# Ranking nanobody variants against a glucitol/sorbitol PTS IIA component

The target is the putative glucitol/sorbitol-specific PTS system IIA component from Enterobacteriaceae.

Target sequence: MMTYRARIVAVGVFVADGLTDKMLITFDSNGPTDCLDYSLSLETLLREESLFILPGDTLLLAGFSYLITAVGKGAQQALFELGHLTMKFDGGLNAFHPGVVHLSGPLPALASLHGELVIAEGRP

Starting nanobody (numbered sequentially along the chain): QLQLVESGGGLVQAGGSMRLSCAASGTLSAIMMGWHRQAPGKQRELVAKIFSFGTRYDDSVKGRFTISRDNTKNTVYLQMNSLKVEDTAVYYCAARAATRNGEEYWGQGTQVTVSS

The two are predicted to dock like this:
Amino acid sequence: MMTYRARIVAVGVFVADGLTDKMLITFDSNGPTDCLDYSLSLETLLREESLFILPGDTLLLAGFSYLITAVGKGAQQALFELGHLTMKFDGGLNAFHPGVVHLSGPLPALASLHGELVIAEGRP
Amino acid sequence: QLQLVESGGGLVQAGGSMRLSCAASGTLSAIMMGWHRQAPGKQRELVAKIFSFGTRYDDSVKGRFTISRDNTKNTVYLQMNSLKVEDTAVYYCAARAATRNGEEYWGQGTQVTVSS
């Protein structure tokens, strides 16, 4: 069952810098321009407010299914309210910073950052 | 509301170092913080900004200035080394609020004066 679904409508000019640190961030496409320069701009299609994003869930992005290994405090709230998510592609088991989810899987290529971002219950 | 209080400015000799601090308080969280500066007769310009994963610097300060953030104190710092007379300006802390509109908040500014 899908917890979150959004369309990627733009890739900010500084997203490549984040990838060198194994990170991506997102924002709602109506967000501030200076934040969007660092972000995947999202148009949210679905928020399932009765569900929780948990370690063990799946994140679909760039043609990959990622295991969510850790979920930072407030990450779901920031994603649902602002379209703001910070993804770290390190398989980390502890989320130190608010708003961060840790993912197990390959670092996505810049050219593949299109289509949709989906979070679904259960393992990939 | 988000309130920003700068501290640490003053007079320093060229080649010296100085550290600015900006404490954020209030009912809103900041998603991005940074420093801008305004020299006499010039437009306010970005010096440095910090996000959750990275930092950006104006080319004129790269290698000399370092921005950092203490999440436990909701405070951002600007370490300024190898200061030049041209770094003389009022330095402003700025923050982007964690709200739908992403409102930008500004401190009152702190004067940095670099003497030869």

All structures and binding effects below are predicted by a model, and none has been measured in an experiment.

## Round 1: M32F and F51R

With M32F in CDR1 and F51R in CDR2, predicted binding is weaker. In the parent sequence, binder Met32 rests against target Asp34 and Cys35, while binder Phe51 lies on target Ile25, Cys35 and Tyr38. The variant cannot be placed reliably. Burying a charged arginine in that largely nonpolar patch is a plausible cost, though the two substitutions cannot be separated.

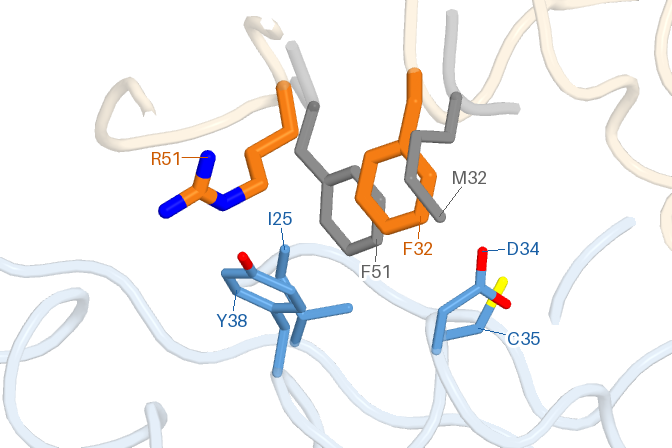
F51R and M32F near target Ile25, Asp34, Cys35 and Tyr38, with old side chains gray, new ones orange and target residues blue. The close-ups each come from a single predicted structure, whose polar contacts are dashed; only those that persist from model to model count as bonds in the text.

## Round 2: M32I and F51L

The pair M32I and F51L scores below the parent sequence. Both side chains remain hydrophobic, yet no dependable binding mode emerges. The surface around target Cys35 may care about shape as well: isoleucine branches near the backbone where methionine is flexible, and leucine lacks the flat face of phenylalanine.

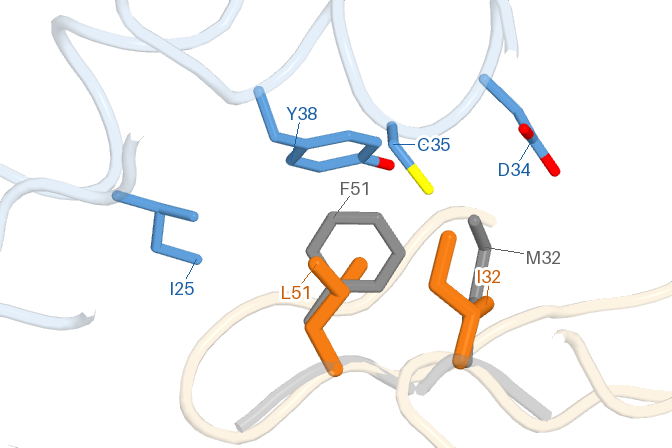
F51L and M32I beside target Ile25, Asp34, Cys35 and Tyr38.

## Round 3: F51Y and R96S

When F51Y is combined with R96S in CDR3, the modelled interaction gets weaker. Binder Arg96 normally leans on target Pro32 and forms a salt bridge with Asp34, which a short, neutral serine cannot do. Tyrosine also brings a hydroxyl to the patch around target Ile25. Either could matter, and the variant's placement is uncertain.

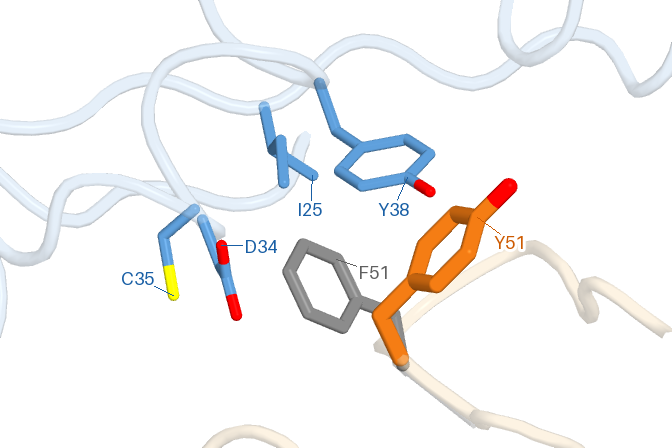
F51Y with target Ile25, Asp34, Cys35 and Tyr38.

## Round 4: N101D

N101D in CDR3 leaves predicted binding about the same, so the parent sequence stays. Binder Asn101 only grazes target Pro32, and the aspartate has no consistent partner, as suits a peripheral position. Binder Arg56 also loses its packing against target Tyr38, without an evident net cost.

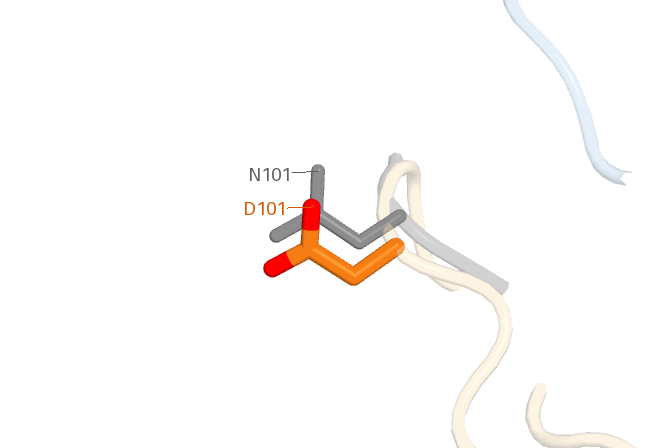
N101D, with no target residue near enough to draw.

## Round 5: F53L and R96Y

Together, F53L in CDR2 and R96Y are predicted to destabilize the complex. Binder Phe53 covers target Gly18, Met23, Ile25 and Tyr38, but the model is too unsure of the variant to say what leucine touches. Tyrosine at binder position 96 cannot keep the salt bridge to target Asp34, which may contribute.

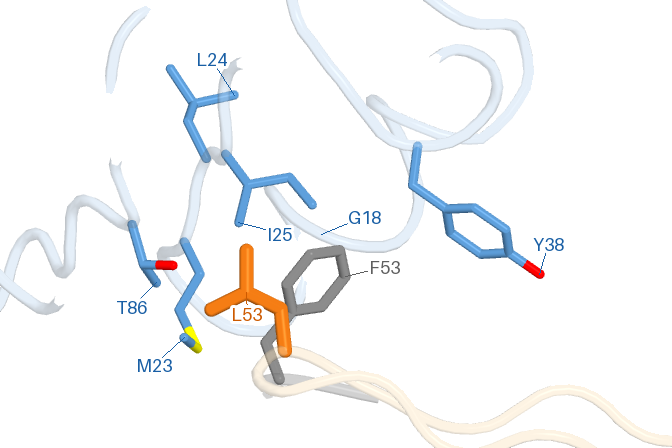
F53L, laid onto the parent sequence's pose, near target Gly18, Met23, Ile25 and Tyr38.

## Round 6: M32V and R56M

The variant carrying M32V and, in CDR2, R56M is inferior by the score. Binder Arg56 lies along target Phe14 and Tyr38, and methionine removes a positive charge of the kind aromatic rings often favor. Valine may also be too short to reach target Asp34 and Cys35. Without a trustworthy structure, both ideas remain inferences.

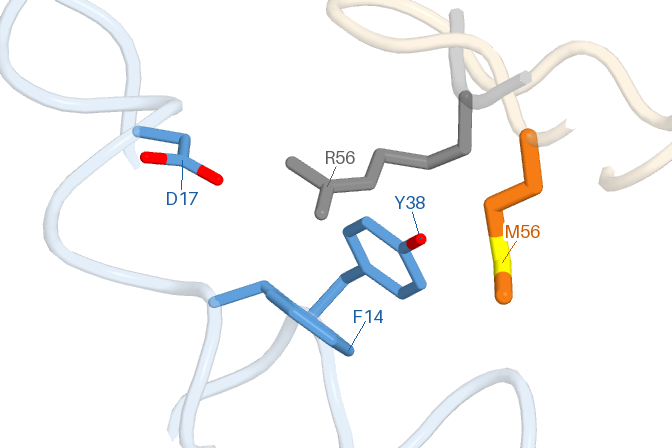
R56M next to target Phe14, Asp17 and Tyr38.

## Round 7: F53V

With F53V, predicted binding is stronger, and this variant becomes the parent sequence. Valine gives up the ring's contact with target Gly18 but keeps Met23, Ile25 and Tyr38. Binder Arg96 now packs against target Asp34 as well as pairing with its charge. A compact hydrophobic side chain may let the nanobody settle more comfortably on this surface.

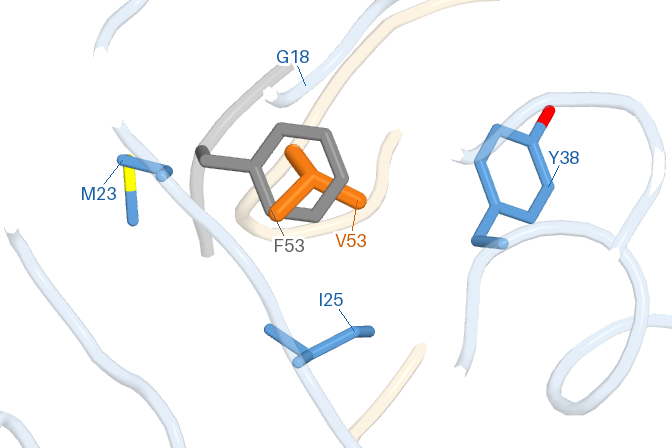
F53V among target Gly18, Met23, Ile25 and Tyr38.

## Round 8: M32Y

M32Y scores far below the new parent sequence. There, binder Met32 fits against target Asp34, Cys35 and Tyr38, all helical residues, whereas the tyrosine variant finds no convincing fit. This single substitution suggests that a rigid, bulky ring cannot follow the helix surface as methionine does.

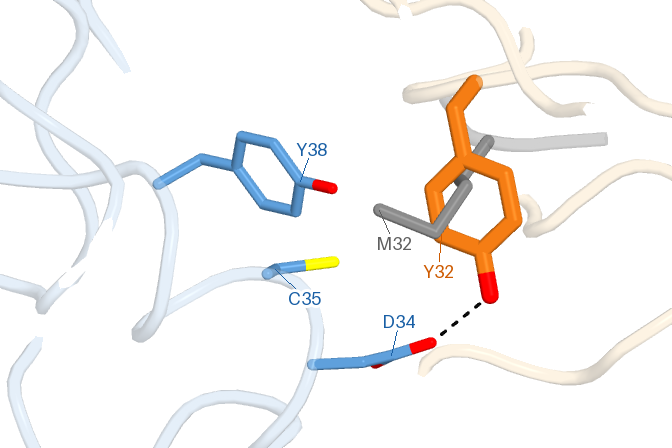
M32Y facing target Asp34, Cys35 and Tyr38.

## Round 9: K49R and R56D

The modelled interaction gets much weaker with K49R and R56D, both in CDR2. Binder Lys49 and Arg56 each contact target Tyr38, and their replacements cannot be located with confidence. Aspartate shortens position 56 and reverses its charge near target Phe14 and Asp17, which looks unfavorable, although the bulkier arginine at binder position 49 could share the blame.

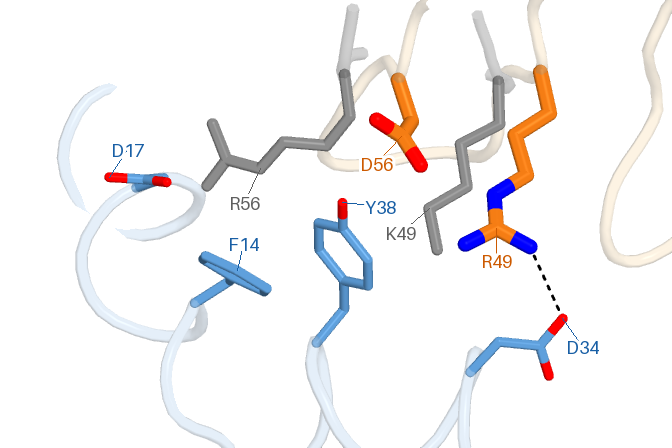
R56D and K49R with target Phe14, Asp17, Asp34 and Tyr38.

## Round 10: R100K

R100K in CDR3 scores about level with the parent sequence and is not kept. Binder Arg100 donates a hydrogen bond to the backbone of target Glu81 but sits near the positive target Arg47. Lysine merely brushes target Glu81 and Leu82, so the lost bond and the eased repulsion may cancel.

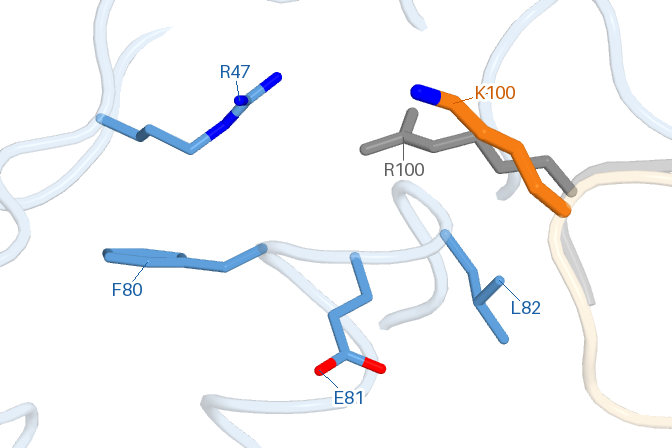
R100K near target Arg47, Phe80, Glu81 and Leu82.

## Round 11: R56L and N101Q

Predicted binding is weaker for R56L with N101Q. Leucine still contacts target Phe14 and Tyr38, while glutamine loses the faint touch on target Pro32. Binder Lys49 gains a salt bridge to target Asp34, but packing is lost between binder Val53 and target Tyr38, and between binder Arg96 and target Asp34. The new charge pair apparently does not make up for the looser fit.

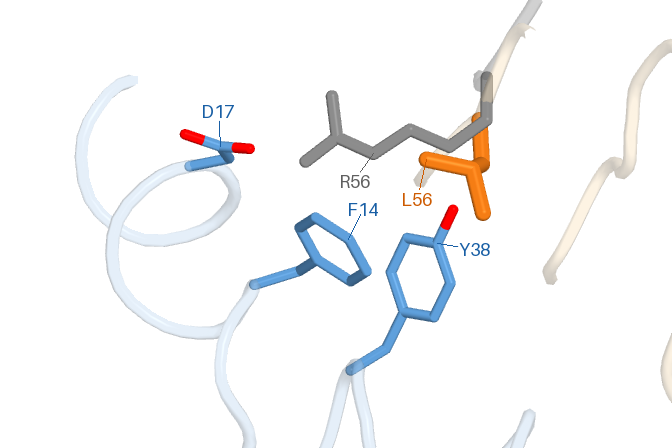
R56L beside target Phe14, Asp17 and Tyr38.

## Round 12: V53F and T99G

Combining V53F with T99G in CDR3 is predicted to destabilize the complex greatly. The first undoes round 7, returning a large ring to the site at target Met23, Ile25 and Tyr38. Binder Thr99 only skims target Leu82, but glycine could make the loop floppier. No reliable arrangement is available to show how each contributes.

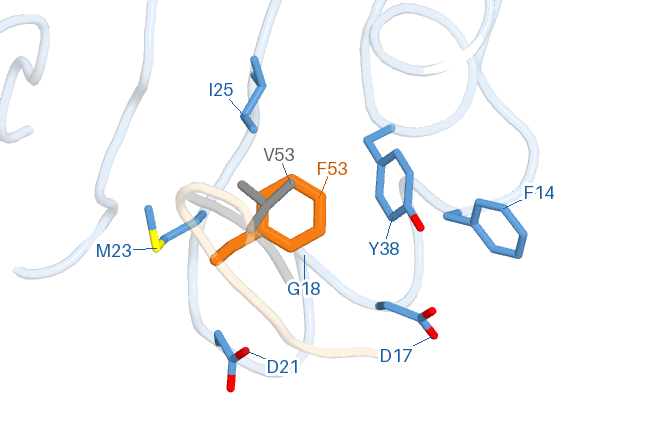
V53F surrounded by target residues including Gly18, Met23, Ile25 and Tyr38.

## Round 13: M32F and R100K

M32F plus R100K is inferior to the parent sequence by the score. Phenylalanine keeps methionine's contacts with target Asp34 and Cys35 but misses Tyr38, and binder Arg96 stops packing against target Asp34. The lysine again makes only glancing contact with target Glu81 and Leu82. Since R100K alone is neutral, the ring at position 32 is the likelier cause.

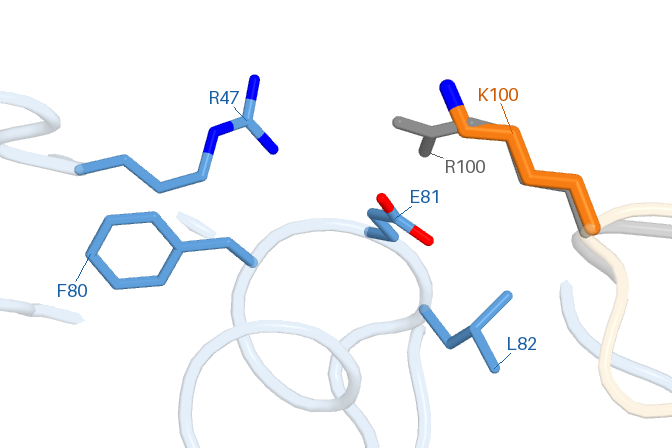
R100K alongside target Arg47, Phe80, Glu81 and Leu82.

## Round 14: I31L and F51V

With I31L in CDR1 and F51V, the modelled interaction gets weaker. Leucine preserves isoleucine's contacts with target Phe27 and Cys35. Valine holds on to target Tyr38 but no longer reaches Ile25 or Cys35, and binder Arg96 loses its packing with target Asp34. The contacts hint that position 51 is underfilled, though neither substitution is tested alone.

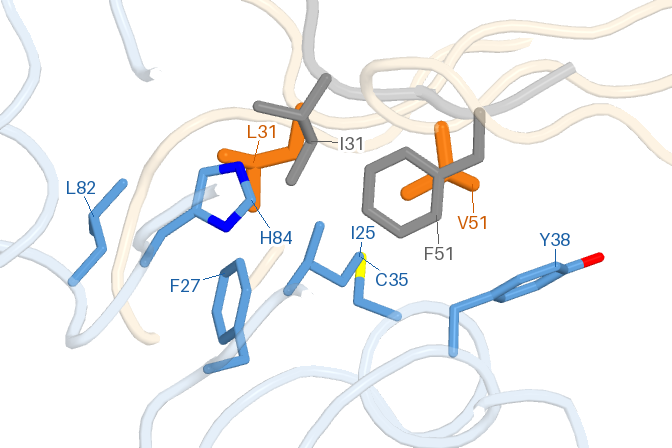
I31L and F51V with target Ile25, Phe27, Cys35, Tyr38, Leu82 and His84.

## Round 15: M32N and A98Y

Predicted binding is far weaker when M32N accompanies A98Y in CDR3. Asparagine offers a short polar group where methionine lies against target Asp34, Cys35 and Tyr38. Binder Ala98 just reaches target Leu82, and there may be no room for tyrosine. Both explanations are tentative because the variant's docking is unresolved.

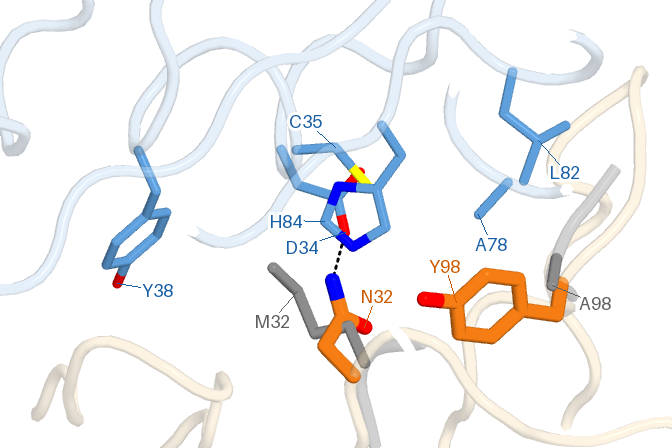
M32N and A98Y near target Asp34, Cys35, Tyr38, Ala78, Leu82 and His84.

## Round 16: R56K

R56K scores below the parent sequence. Lysine keeps the positive charge but hardly meets target Phe14 and Tyr38, against which arginine packs. Charge alone therefore seems insufficient, and the broad, flat guanidinium group probably suits these rings better than a small terminal amine.

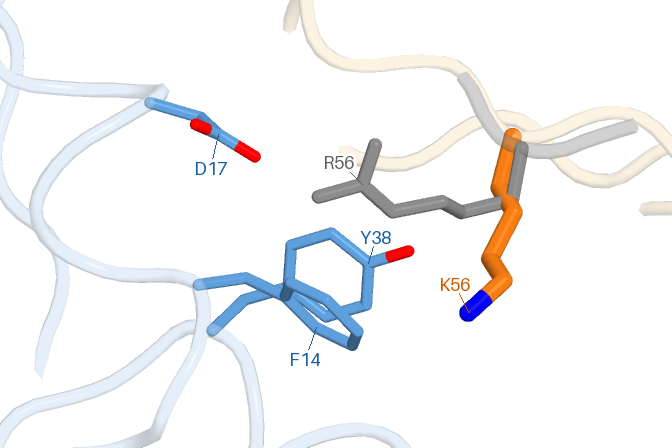
R56K by target Phe14, Asp17 and Tyr38.

## Round 17: R96Q and G102A

The CDR3 pair R96Q and G102A is far inferior by the score. Binder Arg96 supplies packing on target Pro32 and Asp34, plus a salt bridge that neutral glutamine cannot form. Binder Gly102 sits at the fringe of target Pro32, where an added methyl could crowd or reshape the loop. The model offers no firm geometry to tell these effects apart.

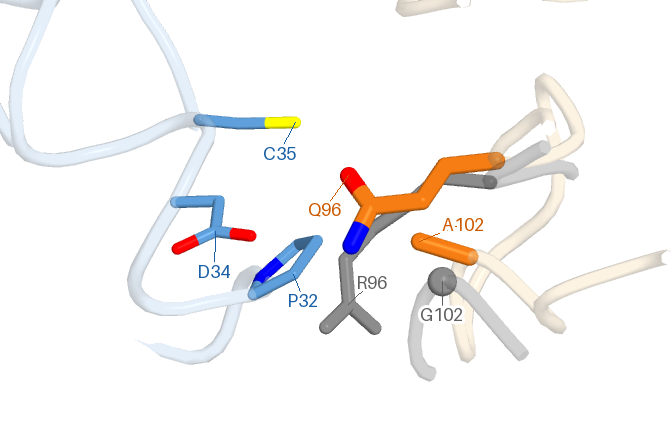
R96Q and G102A beside target Pro32, Asp34 and Cys35.

## Round 18: G54F and R100V

G54F in CDR2 and R100V are together predicted to stabilize the complex, and both enter the parent sequence. Binder Gly54 has no lasting contact, whereas phenylalanine reaches target Gly18, Ile25 and Tyr38. Binder Val100 gives up the hydrogen bond to target Glu81, removes the charge near Arg47, and nestles against Asp28, Asn30 and Leu82.

The interface shifts too. Binder Ile31 moves from target Phe27 and Cys35 to His84, which binder Phe51 now also touches. Binder Ser52 gains a hydrogen bond to target Thr86, while binder Met32 leaves target Tyr38. Added packing plausibly explains the gain, but neither substitution can be credited alone.

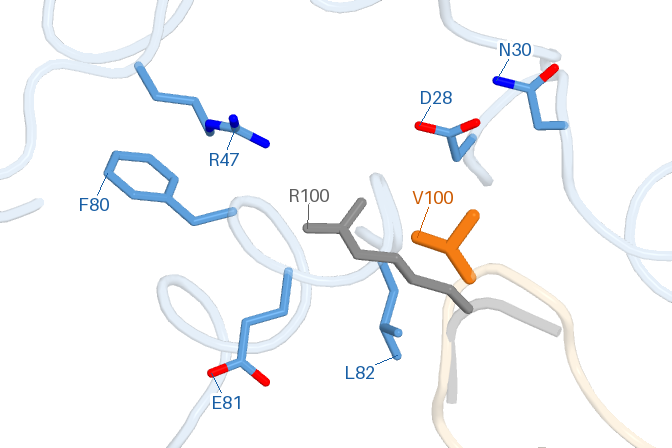
R100V among target Asp28, Asn30, Arg47, Phe80, Glu81 and Leu82.

## Round 19: T55I and N101S

With T55I in CDR2 and N101S, the modelled interaction gets stronger, and both are kept. Binder position 55 has no persistent target contact before or after, and serine grazes target Pro32 just as asparagine does. Binder Val53 gains packing against target Thr86, so the effect may be indirect; the substituted residues' own contacts do not explain it.

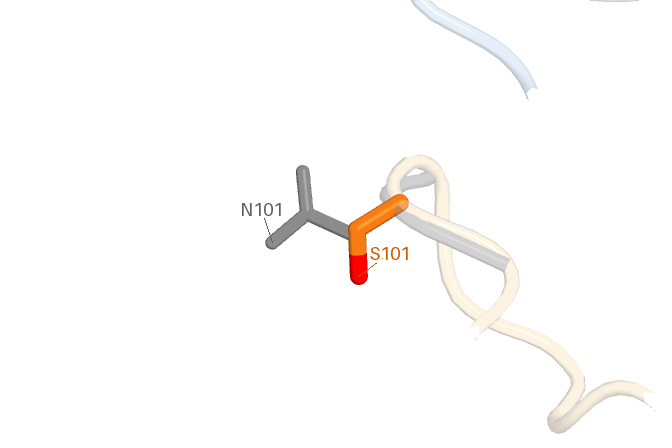
N101S, with no target residue within drawing distance.

## The best-ranked design

The round 19 variant carries F53V, G54F, T55I, R100V and N101S. It scores far above the starting nanobody, and its interface is predicted with moderate confidence.

Final sequence: QLQLVESGGGLVQAGGSMRLSCAASGTLSAIMMGWHRQAPGKQRELVAKIFSVFIRYDDSVKGRFTISRDNTKNTVYLQMNSLKVEDTAVYYCAARAATVSGEEYWGQGTQVTVSS

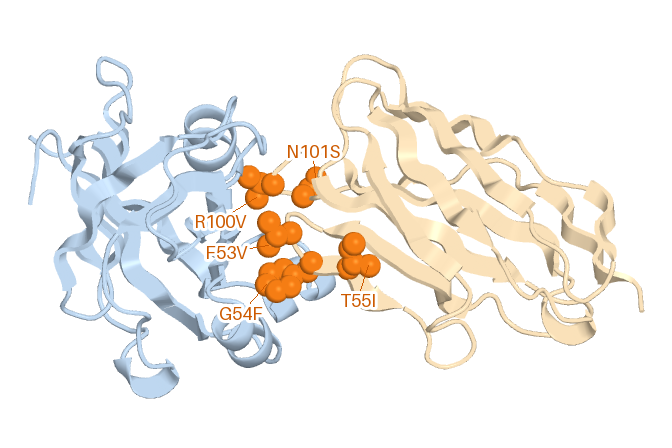
The whole final complex, with the target pale blue, the binder pale orange and side chains that differ from the start as orange spheres.

## What this target wants from a binder

The predictions favor a hydrophobic CDR2 face over target Met23, Ile25 and Tyr38, with bulk in particular places: phenylalanine at binder position 51, a compact valine at 53 and phenylalanine at 54. Among them, binder Ser52 hydrogen-bonds to target Thr86. Binder Phe54 is supported only together with Val100, a small nonpolar residue next to target Leu82, and binder Ile55 and Ser101 are likewise supported only as a pair.

Around that core, the predictions prefer a flexible methionine at binder position 32 against target Asp34 and Cys35, an arginine at 96 to pair with target Asp34, and an arginine at 56, which ends up hydrogen-bonded to target Tyr38.

The clearest things to avoid are aromatic rings at binder position 32, phenylalanine at 53 and lysine at 56. Every variant that replaces binder Phe51 or Arg96 also has weaker predicted binding, though always alongside a second substitution, so keeping both is the cautious choice.